A binder for this site has to cover exposed nonpolar side chains while also satisfying the charges beside them. The site belongs to a response regulatory domain-containing protein from Sulfobacillus thermosulfidooxidans, and it mixes methionine, tryptophan and leucines with aspartate, lysine and arginine.

Target sequence: MAIPGLVLIAEPQLMLHDLWASQLNALGLAWELVDPVKTLTNSQISEAQWLLLDASFGLEQVPAWLRAYPSLHVIVMSWDKEIQDFLPSHDRLSFLNKSSLKNRAALTQIFSHTTTSSL

Starting minibinder, 66 residues: NKYKALTDEEFKEAFERVNRIVEKKLKKSGLSEKEERAIRLALVLAFLLLVENIEDVEELIKELEN

Backbone model:
């Protein structure tokens, strides 16, 4: 059973995790950190509306999760912008290039697509 | 070329170096979890706002390692 507005954060770099959590707090969204040494489970995914997934966690299950959990939105995050080329096209799947943080204007728009996809 | 803006790969590598240093120092610090999160947030924001080139990276690292 999904928790409304719950965001799972699967981010191994703690400085980035704290940045993501700060932005989610500003948006009034609840979040939960995924332990980087543990495999994401279907139980955890079933509770979330959003998954911020660093590509290092593996991407092979993302299509299955999107099919199994129709309310789930996934943002794949990576320093490697070429990862985007391997993602399927899906209306609940998007990509965040971590190098975009070089541009200070991006700080104000990190999750703009995330918040506009509700309804 | 210390005056040249960072490439994407240089930015990633600089961020990863800073993150590792911060994690090592906080592990030894004895600070509470709340204090560690506050410091990490302040440092990530400082990195994103102040670092524009390789000289900025090296200066930040020098200050962190002292």
């Amino acid at each position: 059973m999904a928790i409304p507005g719950l965001v799972l954060i699967a981010e191994p770099q703690l400085m980035l995790h704290d940045l993501w959590a700060s932005q989610l707090n500003a948006l009034g969204l609840a979040w939960e950190l995924v332990d980087p040494v543990k495999t994401l489970t279907n139980s955890q995914i079933s509770e979330a509306q959003w998954l911020l997934l660093d590509a290092s966690f593996g991407l092979e299950q993302v299509p299955a999760w999107l099919r199994a959990y129709p309310s789930l939105h996934v943002i794949v995050m990576s320093w490697d912008k070429e990862i985007q080329d391997f993602l399927p096209s899906h209306d609940r799947l998007s990509f965040l290039n971590k190098s975009s943080l070089k541009n200070r204007a991006a700080l104000t728009q990190i999750f703009s697509h995330t918040t506009t996809s509700s309804l | 070329n210390k005056y040249k803006a960072l490439t994407d790969e240089e930015f990633k590598e600089a961020f990863e170096r800073v993150n590792r240093i911060v994690e090592k120092k906080l592990k030894k610090s004895g600070l509470s979890e709340k204090e560690e999160r506050a410091i990490r947030l302040a440092l990530v924001l400082a990195f994103l706002l102040l670092v524009e080139n390789i000289e900025d990276v090296e200066e930040l690292i020098k200050e962190l390692e002292n």

All structures and binding effects described here were predicted by computer, not measured in a laboratory.

In the starting model, the binder's first helix set Phe11 and Phe15 against target Trp79 and gathered Phe15, Val18, Asn19 and Val22 around target Met15. Its second helix ran from target Asp18 to Leu107. Binder Asp8, Arg40 and Glu52 formed salt bridges with target Lys102, Asp18 and Arg104, respectively. Each variant was made from, and compared with, the current lead, initially this design.

The first variant changed binder Arg37 to Asn and Arg40 to Asp, and computed binding fell sharply. Both arginines had rested against target Asp18, with Arg40 also covering target Leu14 and Met15. No reliable complex emerged. Replacing a salt bridge with neighbouring negative charges was a plausible cause, although the two substitutions were not separated.

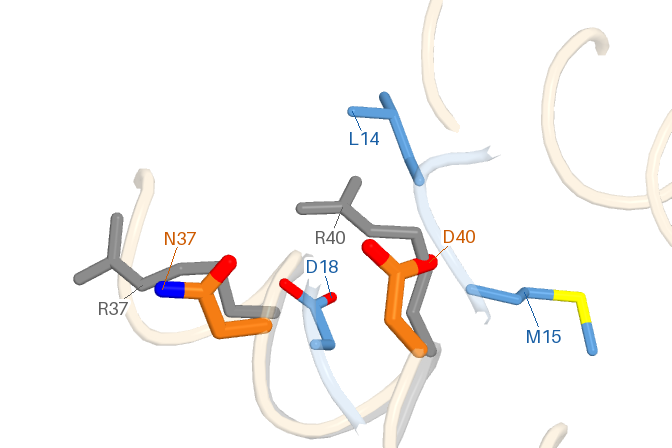
Binder Arg37 to Asn and Arg40 to Asp are overlaid on the earlier pose near target Leu14, Met15 and Asp18, with old side chains gray, new ones orange and target residues blue. These views use one predicted model apiece and draw its polar contacts as dashes; some don't hold up in repeat predictions, and the text doesn't count them.

Changing binder Phe11 to Ile, Arg40 to Lys and Leu43 to Phe sent computed binding far down. Phe11 had nestled among target Trp79, Leu101 and Lys102, whereas Leu43 only grazed target Met15. The variant could not be placed with confidence. Isoleucine may have filled the aromatic ring's space poorly, and lysine, though still positive, lacks arginine's broad hydrogen-bonding group.

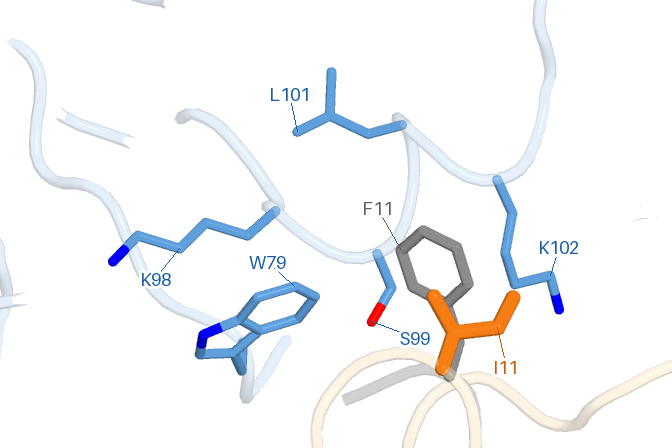
Binder Phe11 to Ile is overlaid on the earlier pose beside target Trp79, Leu101 and Lys102.

With binder Phe15 to Tyr and Glu52 to Met, computed binding dropped steeply. Phe15 had contacted target Gln13, Met15, Leu16 and Trp79, where an added hydroxyl might be costly to bury. Methionine, meanwhile, could not replace the salt bridge to target Arg104. Without a dependable pose, either explanation remained possible.

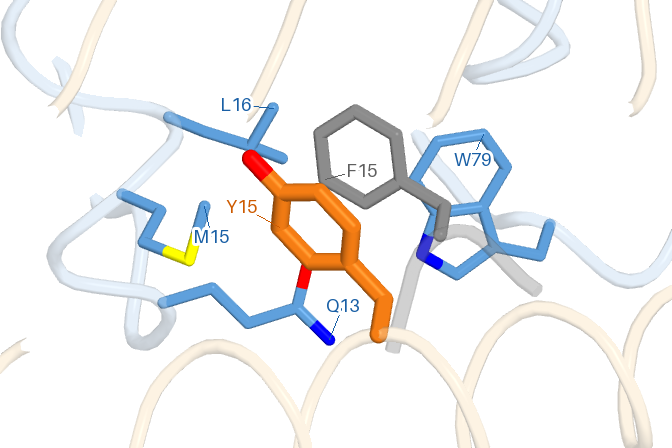
Binder Phe15 to Tyr is shown among target Gln13, Met15, Leu16 and Trp79.

Next came binder Glu16 to Leu, Arg37 to Leu and Leu45 to Ala, with a large fall in computed binding. Arg37 had lain against target Asp18, while Glu16 had merely brushed target Gln13 and Trp79, and Leu45 target Leu19. These modest contacts did not readily explain why the model found no convincing complex.

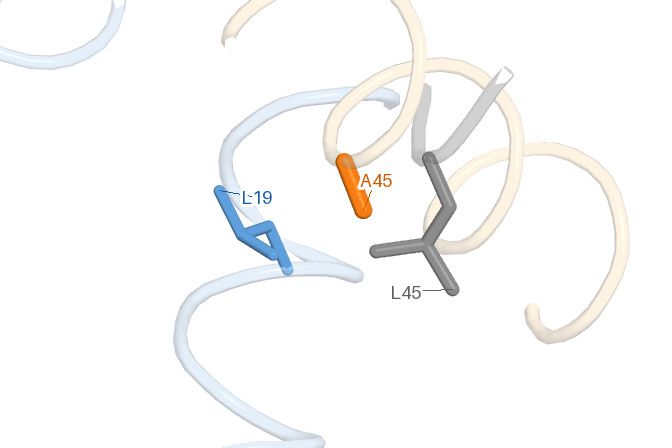
Binder Leu45 to Ala is superimposed on the earlier pose near target Leu19.

Substituting binder Leu6 to Tyr, Lys12 to Glu and Leu49 to Glu lowered computed binding greatly. Leu6 and Leu49 had made backbone hydrogen bonds to target Lys102 and Arg104, respectively. Lys12 had leaned on target Trp79, and Leu49 on target Leu107. Both ends of the interface were thus altered together, and the uncertain pose left the cause unresolved.

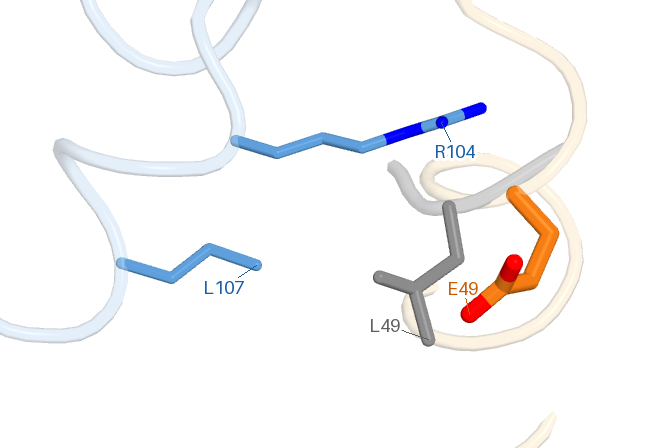
Binder Leu49 to Glu is overlaid on the earlier pose beside target Arg104 and Leu107.

When binder Tyr3 to Asn, Glu13 to Arg and Arg37 to Ser were combined, computed binding went up. Ser37 hydrogen-bonded to target Asp18, which Arg37 had simply rested against, and binder Leu41 gained contact with the same aspartate. A small hydroxyl may suit a carboxylate already paired with binder Arg40. Binder positions 3 and 13 had no persistent target contact before or after, but indirect contributions could not be excluded. This variant became the current lead.

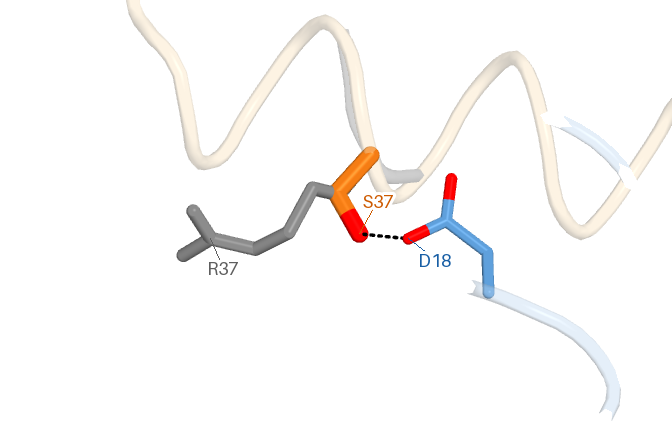
Binder Arg37 to Ser is shown next to target Asp18.

Binder Thr7 to Asp and Glu23 to Val together raised computed binding. In the current lead, Glu23 had touched target Leu14 and hydrogen-bonded to its backbone. Valine gave up that bond but kept the contact, perhaps offering leucine a better nonpolar partner. Position 7 stayed at the fringe of target Lys102, where a negative charge might also have helped. Both substitutions were carried forward into the current lead.

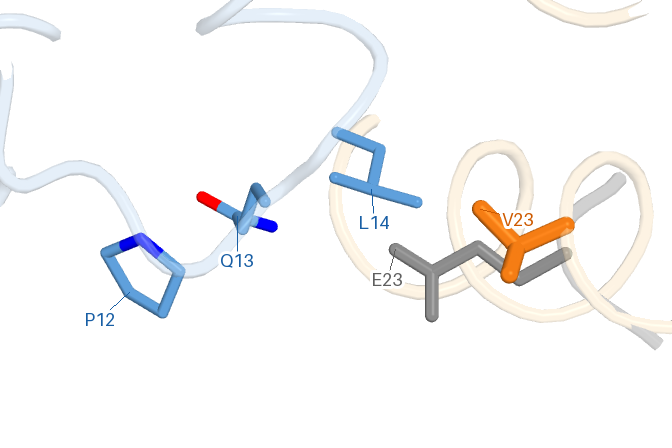
Binder Glu23 to Val appears beside target Pro12, Gln13 and Leu14.

Pairing binder Leu49 to Glu with Lys62 to Ala left computed binding about level. Glu49 formed a salt bridge with target Arg104, replacing leucine's backbone hydrogen bond to that residue and its contact with target Leu107. Binder position 62 stayed off the interface. The apparently even trade suggested that Glu49 alone had not caused the earlier collapse. Neither substitution was kept.

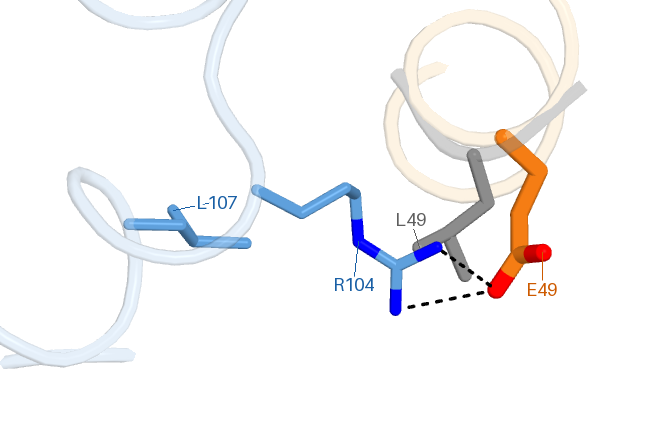
Binder Leu49 to Glu is shown with target Arg104 and Leu107.

After binder Asp7 to Glu, Leu41 to Asp and Leu45 to Phe, computed binding plunged. Asp7 had been peripheral, but Leu41 had covered target Asp18 and Ser22, and Leu45 had reached target Leu107 in the current lead. No trustworthy pose remained. Repulsion between the new aspartate and target Asp18 was one likely cost, and crowding by phenylalanine another possibility.

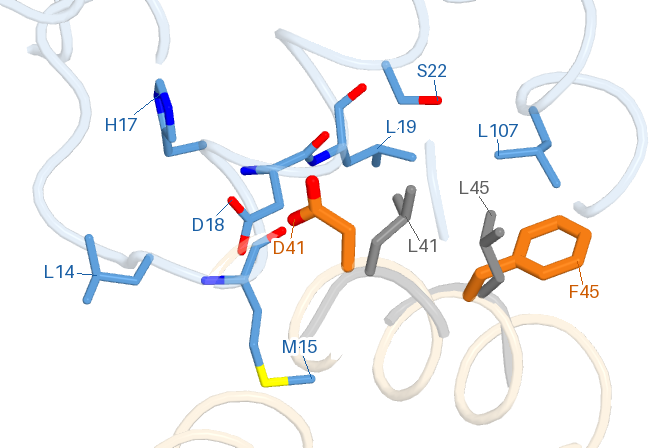
Binder Leu41 to Asp and Leu45 to Phe are overlaid on the earlier pose near target Asp18, Leu19, Ser22 and Leu107.

A variant carrying binder Asp8 to Glu, Leu43 to Ile and Leu49 to Tyr showed much lower computed binding and no settled pose. Asp8 had touched target Ser99 and paired with target Lys102. Glutamate preserves charge but adds length, which may have spoiled that geometry. Tyrosine's bulk near target Arg104 and Leu107, or isoleucine's branching within the helix, could also have contributed.

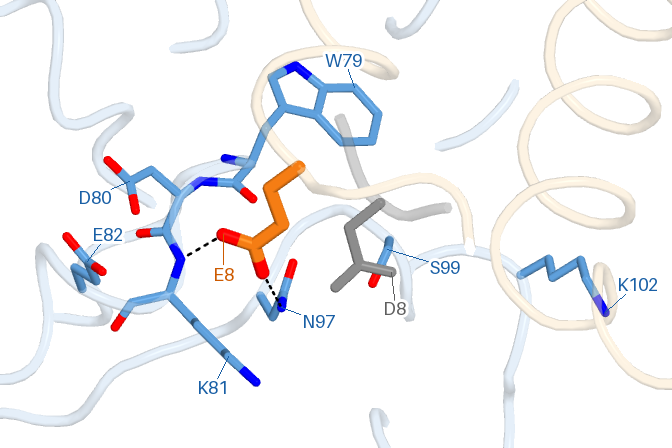
Binder Asp8 to Glu appears near target Trp79, Ser99 and Lys102.

Binder Val22 to Thr, Val44 to Thr and Leu45 to Met made little difference to computed binding. Threonine resembles valine in shape, and both threonines maintained contact with target Met15. Thr44 also hydrogen-bonded to that residue's backbone and touched target Leu19. Met45, however, lost leucine's contact with target Leu107 and only skimmed target Leu19. Gains and losses may have cancelled, and the current lead stood.

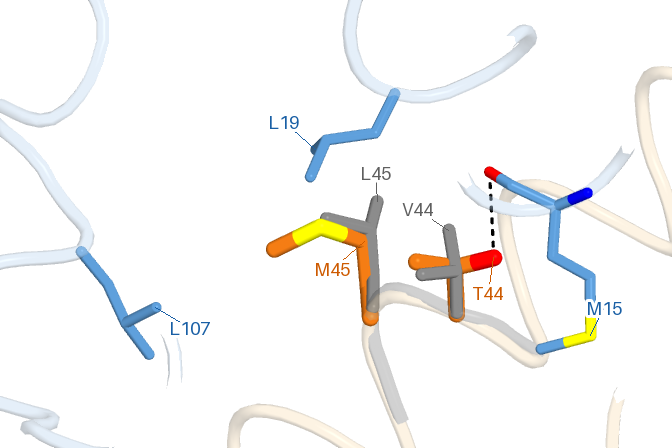
Binder Val44 to Thr and Leu45 to Met are shown with target Met15, Leu19 and Leu107.

Introducing binder Arg40 to Phe, Leu43 to Phe and Val51 to Leu drove computed binding far down, leaving the complex ill defined. Leu43 and Val51 had made little or no target contact, while phenylalanine could not reproduce Arg40's salt bridge to target Asp18. Suspicion again fell on losing the arginine, although Phe43 had also appeared in an earlier steep decline.

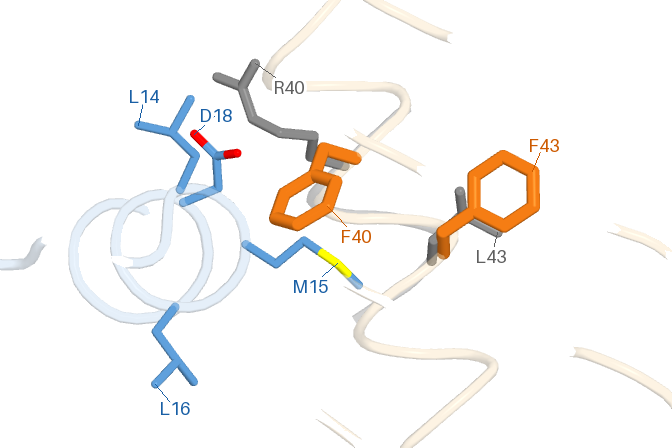
Binder Arg40 to Phe and Leu43 to Phe are superimposed on the earlier pose near target Leu14, Met15 and Asp18.

With binder Leu43 to Ala and Leu50 to Arg, computed binding held roughly steady. The two positions remained in glancing contact with target Met15 and Arg104, respectively, while binder Leu49 slipped away from target Leu107. Neither replaced leucine seemed essential to the interface, but the variant was not adopted.

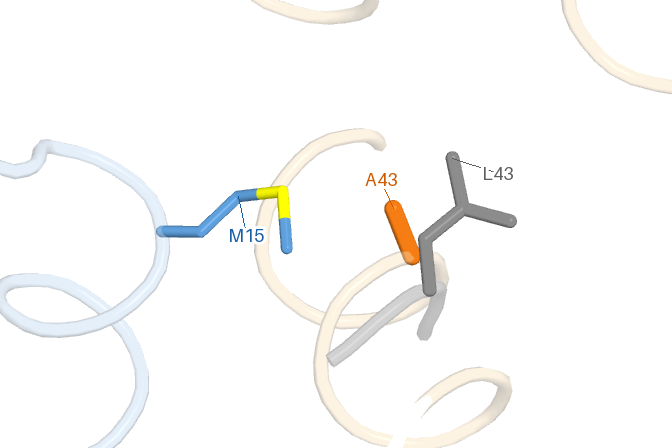
Binder Leu43 to Ala is shown near target Met15.

The combination of binder Val23 to Asp, Leu49 to Glu and Val51 to Ala brought computed binding down. Glu49 again traded its old contacts for a salt bridge with target Arg104, and position 51 stayed clear of the target. Asp23 scarcely reached target Leu14. Elsewhere, binder Asn19 lost target Gln13, and binder Ser37 and Leu41 lost their hold on target Asp18, although binder Phe11 gained target Ser99. Since Glu49 had been tolerated once, losing the valine was a reasonable but unproven explanation.

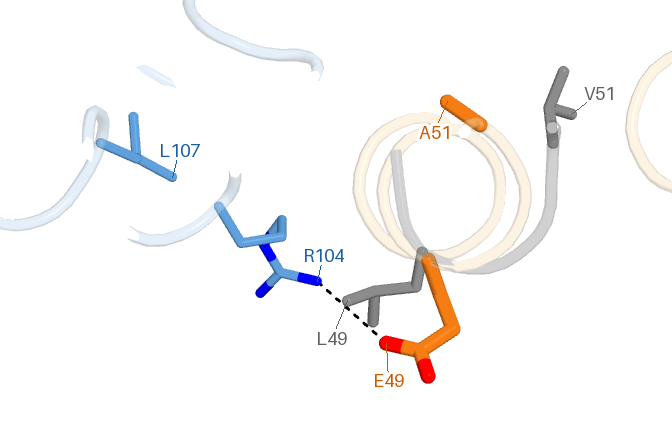
Binder Leu49 to Glu and Val51 to Ala appear with target Arg104 and Leu107.

For binder Asn19 to Ser with Glu52 to Lys, computed binding went down a long way. The shorter serine still touched target Met15 but lost the hydrogen bond to its backbone and the contact with target Gln13. Lys52 made no lasting contact, consistent with repulsion from target Arg104, glutamate's former partner. Binder Val18 and Leu49 also parted from target Met15 and Leu107, respectively, suggesting loosening in both regions.

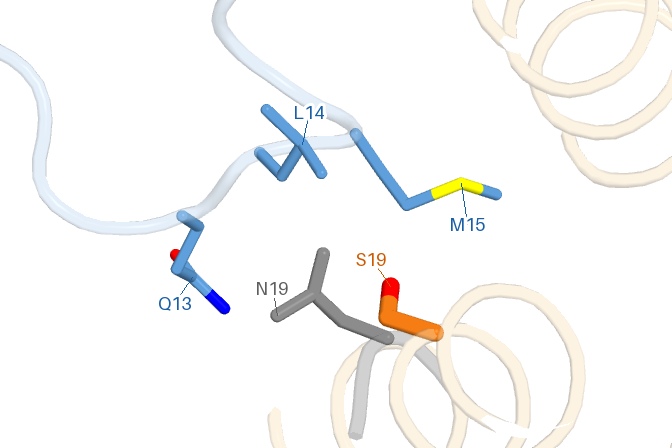
Binder Asn19 to Ser is shown beside target Gln13, Leu14 and Met15.

Binder Lys12 to Glu, Ser37 to Arg and Leu41 to Gln cut computed binding severely. The substitutions removed the serine that had bonded to target Asp18, made the side chain over target Asp18 and Ser22 polar, and reversed a charge beside target Trp79. No credible pose resulted. Because the starting design had accommodated Arg37, the other two changes seemed likelier causes of so large a fall.

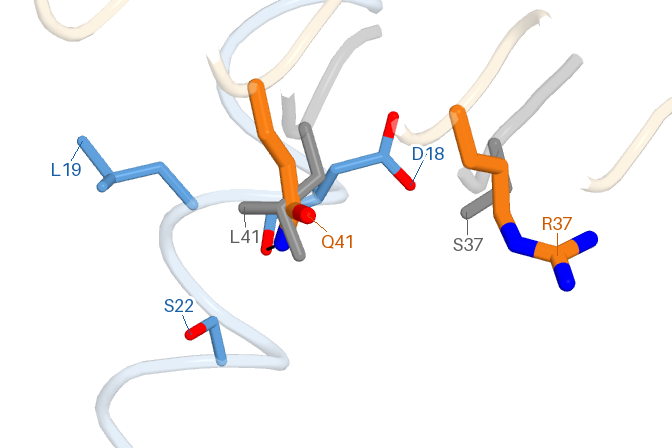
Binder Ser37 to Arg and Leu41 to Gln are overlaid on the earlier pose near target Asp18, Leu19 and Ser22.

On changing binder Phe15 to Tyr, Leu45 to Glu and Leu49 to Asn, computed binding sank heavily and the binder's placement became uncertain. Each substitution added polarity to a largely nonpolar contact: Phe15 had sat against target Met15, Leu16 and Trp79, and both leucines against target Leu107. Stripping water from the new groups may have cost too much, though their individual effects were unknown.

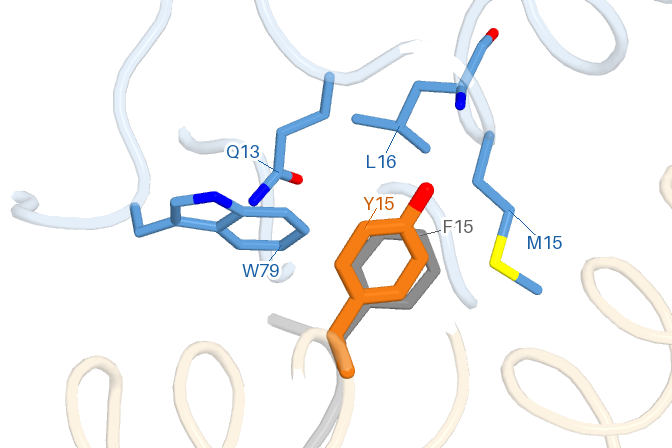
Binder Phe15 to Tyr appears with target Gln13, Met15, Leu16 and Trp79.

The best design overall was the seventh variant, carrying binder Tyr3 to Asn, Thr7 to Asp, Glu13 to Arg, Glu23 to Val and Arg37 to Ser. Its computed binding was far above that of the start, and its interface was predicted with confidence.

Final sequence: NKNKALDDEEFKRAFERVNRIVVKKLKKSGLSEKEESAIRLALVLAFLLLVENIEDVEELIKELEN

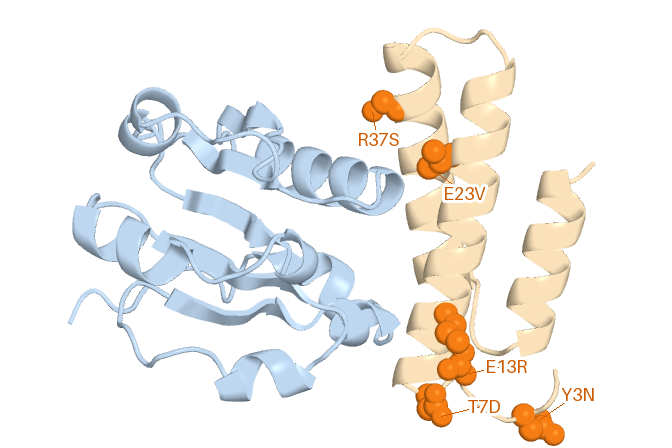
The whole final complex is shown with the target pale blue, the binder pale orange and side chains that differ from the start as orange spheres.

The predictions favored a binder with a largely nonpolar face: Phe11 and Phe15 against target Trp79, compact side chains at 18, 22 and 44 around target Met15, valine at 23 beside target Leu14, and leucines at 45 and 48 against target Leu107 and Leu101. They also favored well-matched polar partners, with binder Asp8 facing target Lys102, binder Asn19 reaching the backbone of target Met15, and binder Glu52 facing target Arg104. Target Asp18 was best served by binder Ser37, Arg40 and Leu41 together.

Because substitutions always came in groups, these preferences remained inferences. The binder tolerated threonine at 22 and 44, alanine at 43 and, in one combination, glutamate at 49. The predictions argued against replacing binder Arg40 or either interface phenylalanine, shortening Asn19, making position 41 polar, or confronting target Asp18 or Arg104 with a like charge in place of its salt-bridge partner.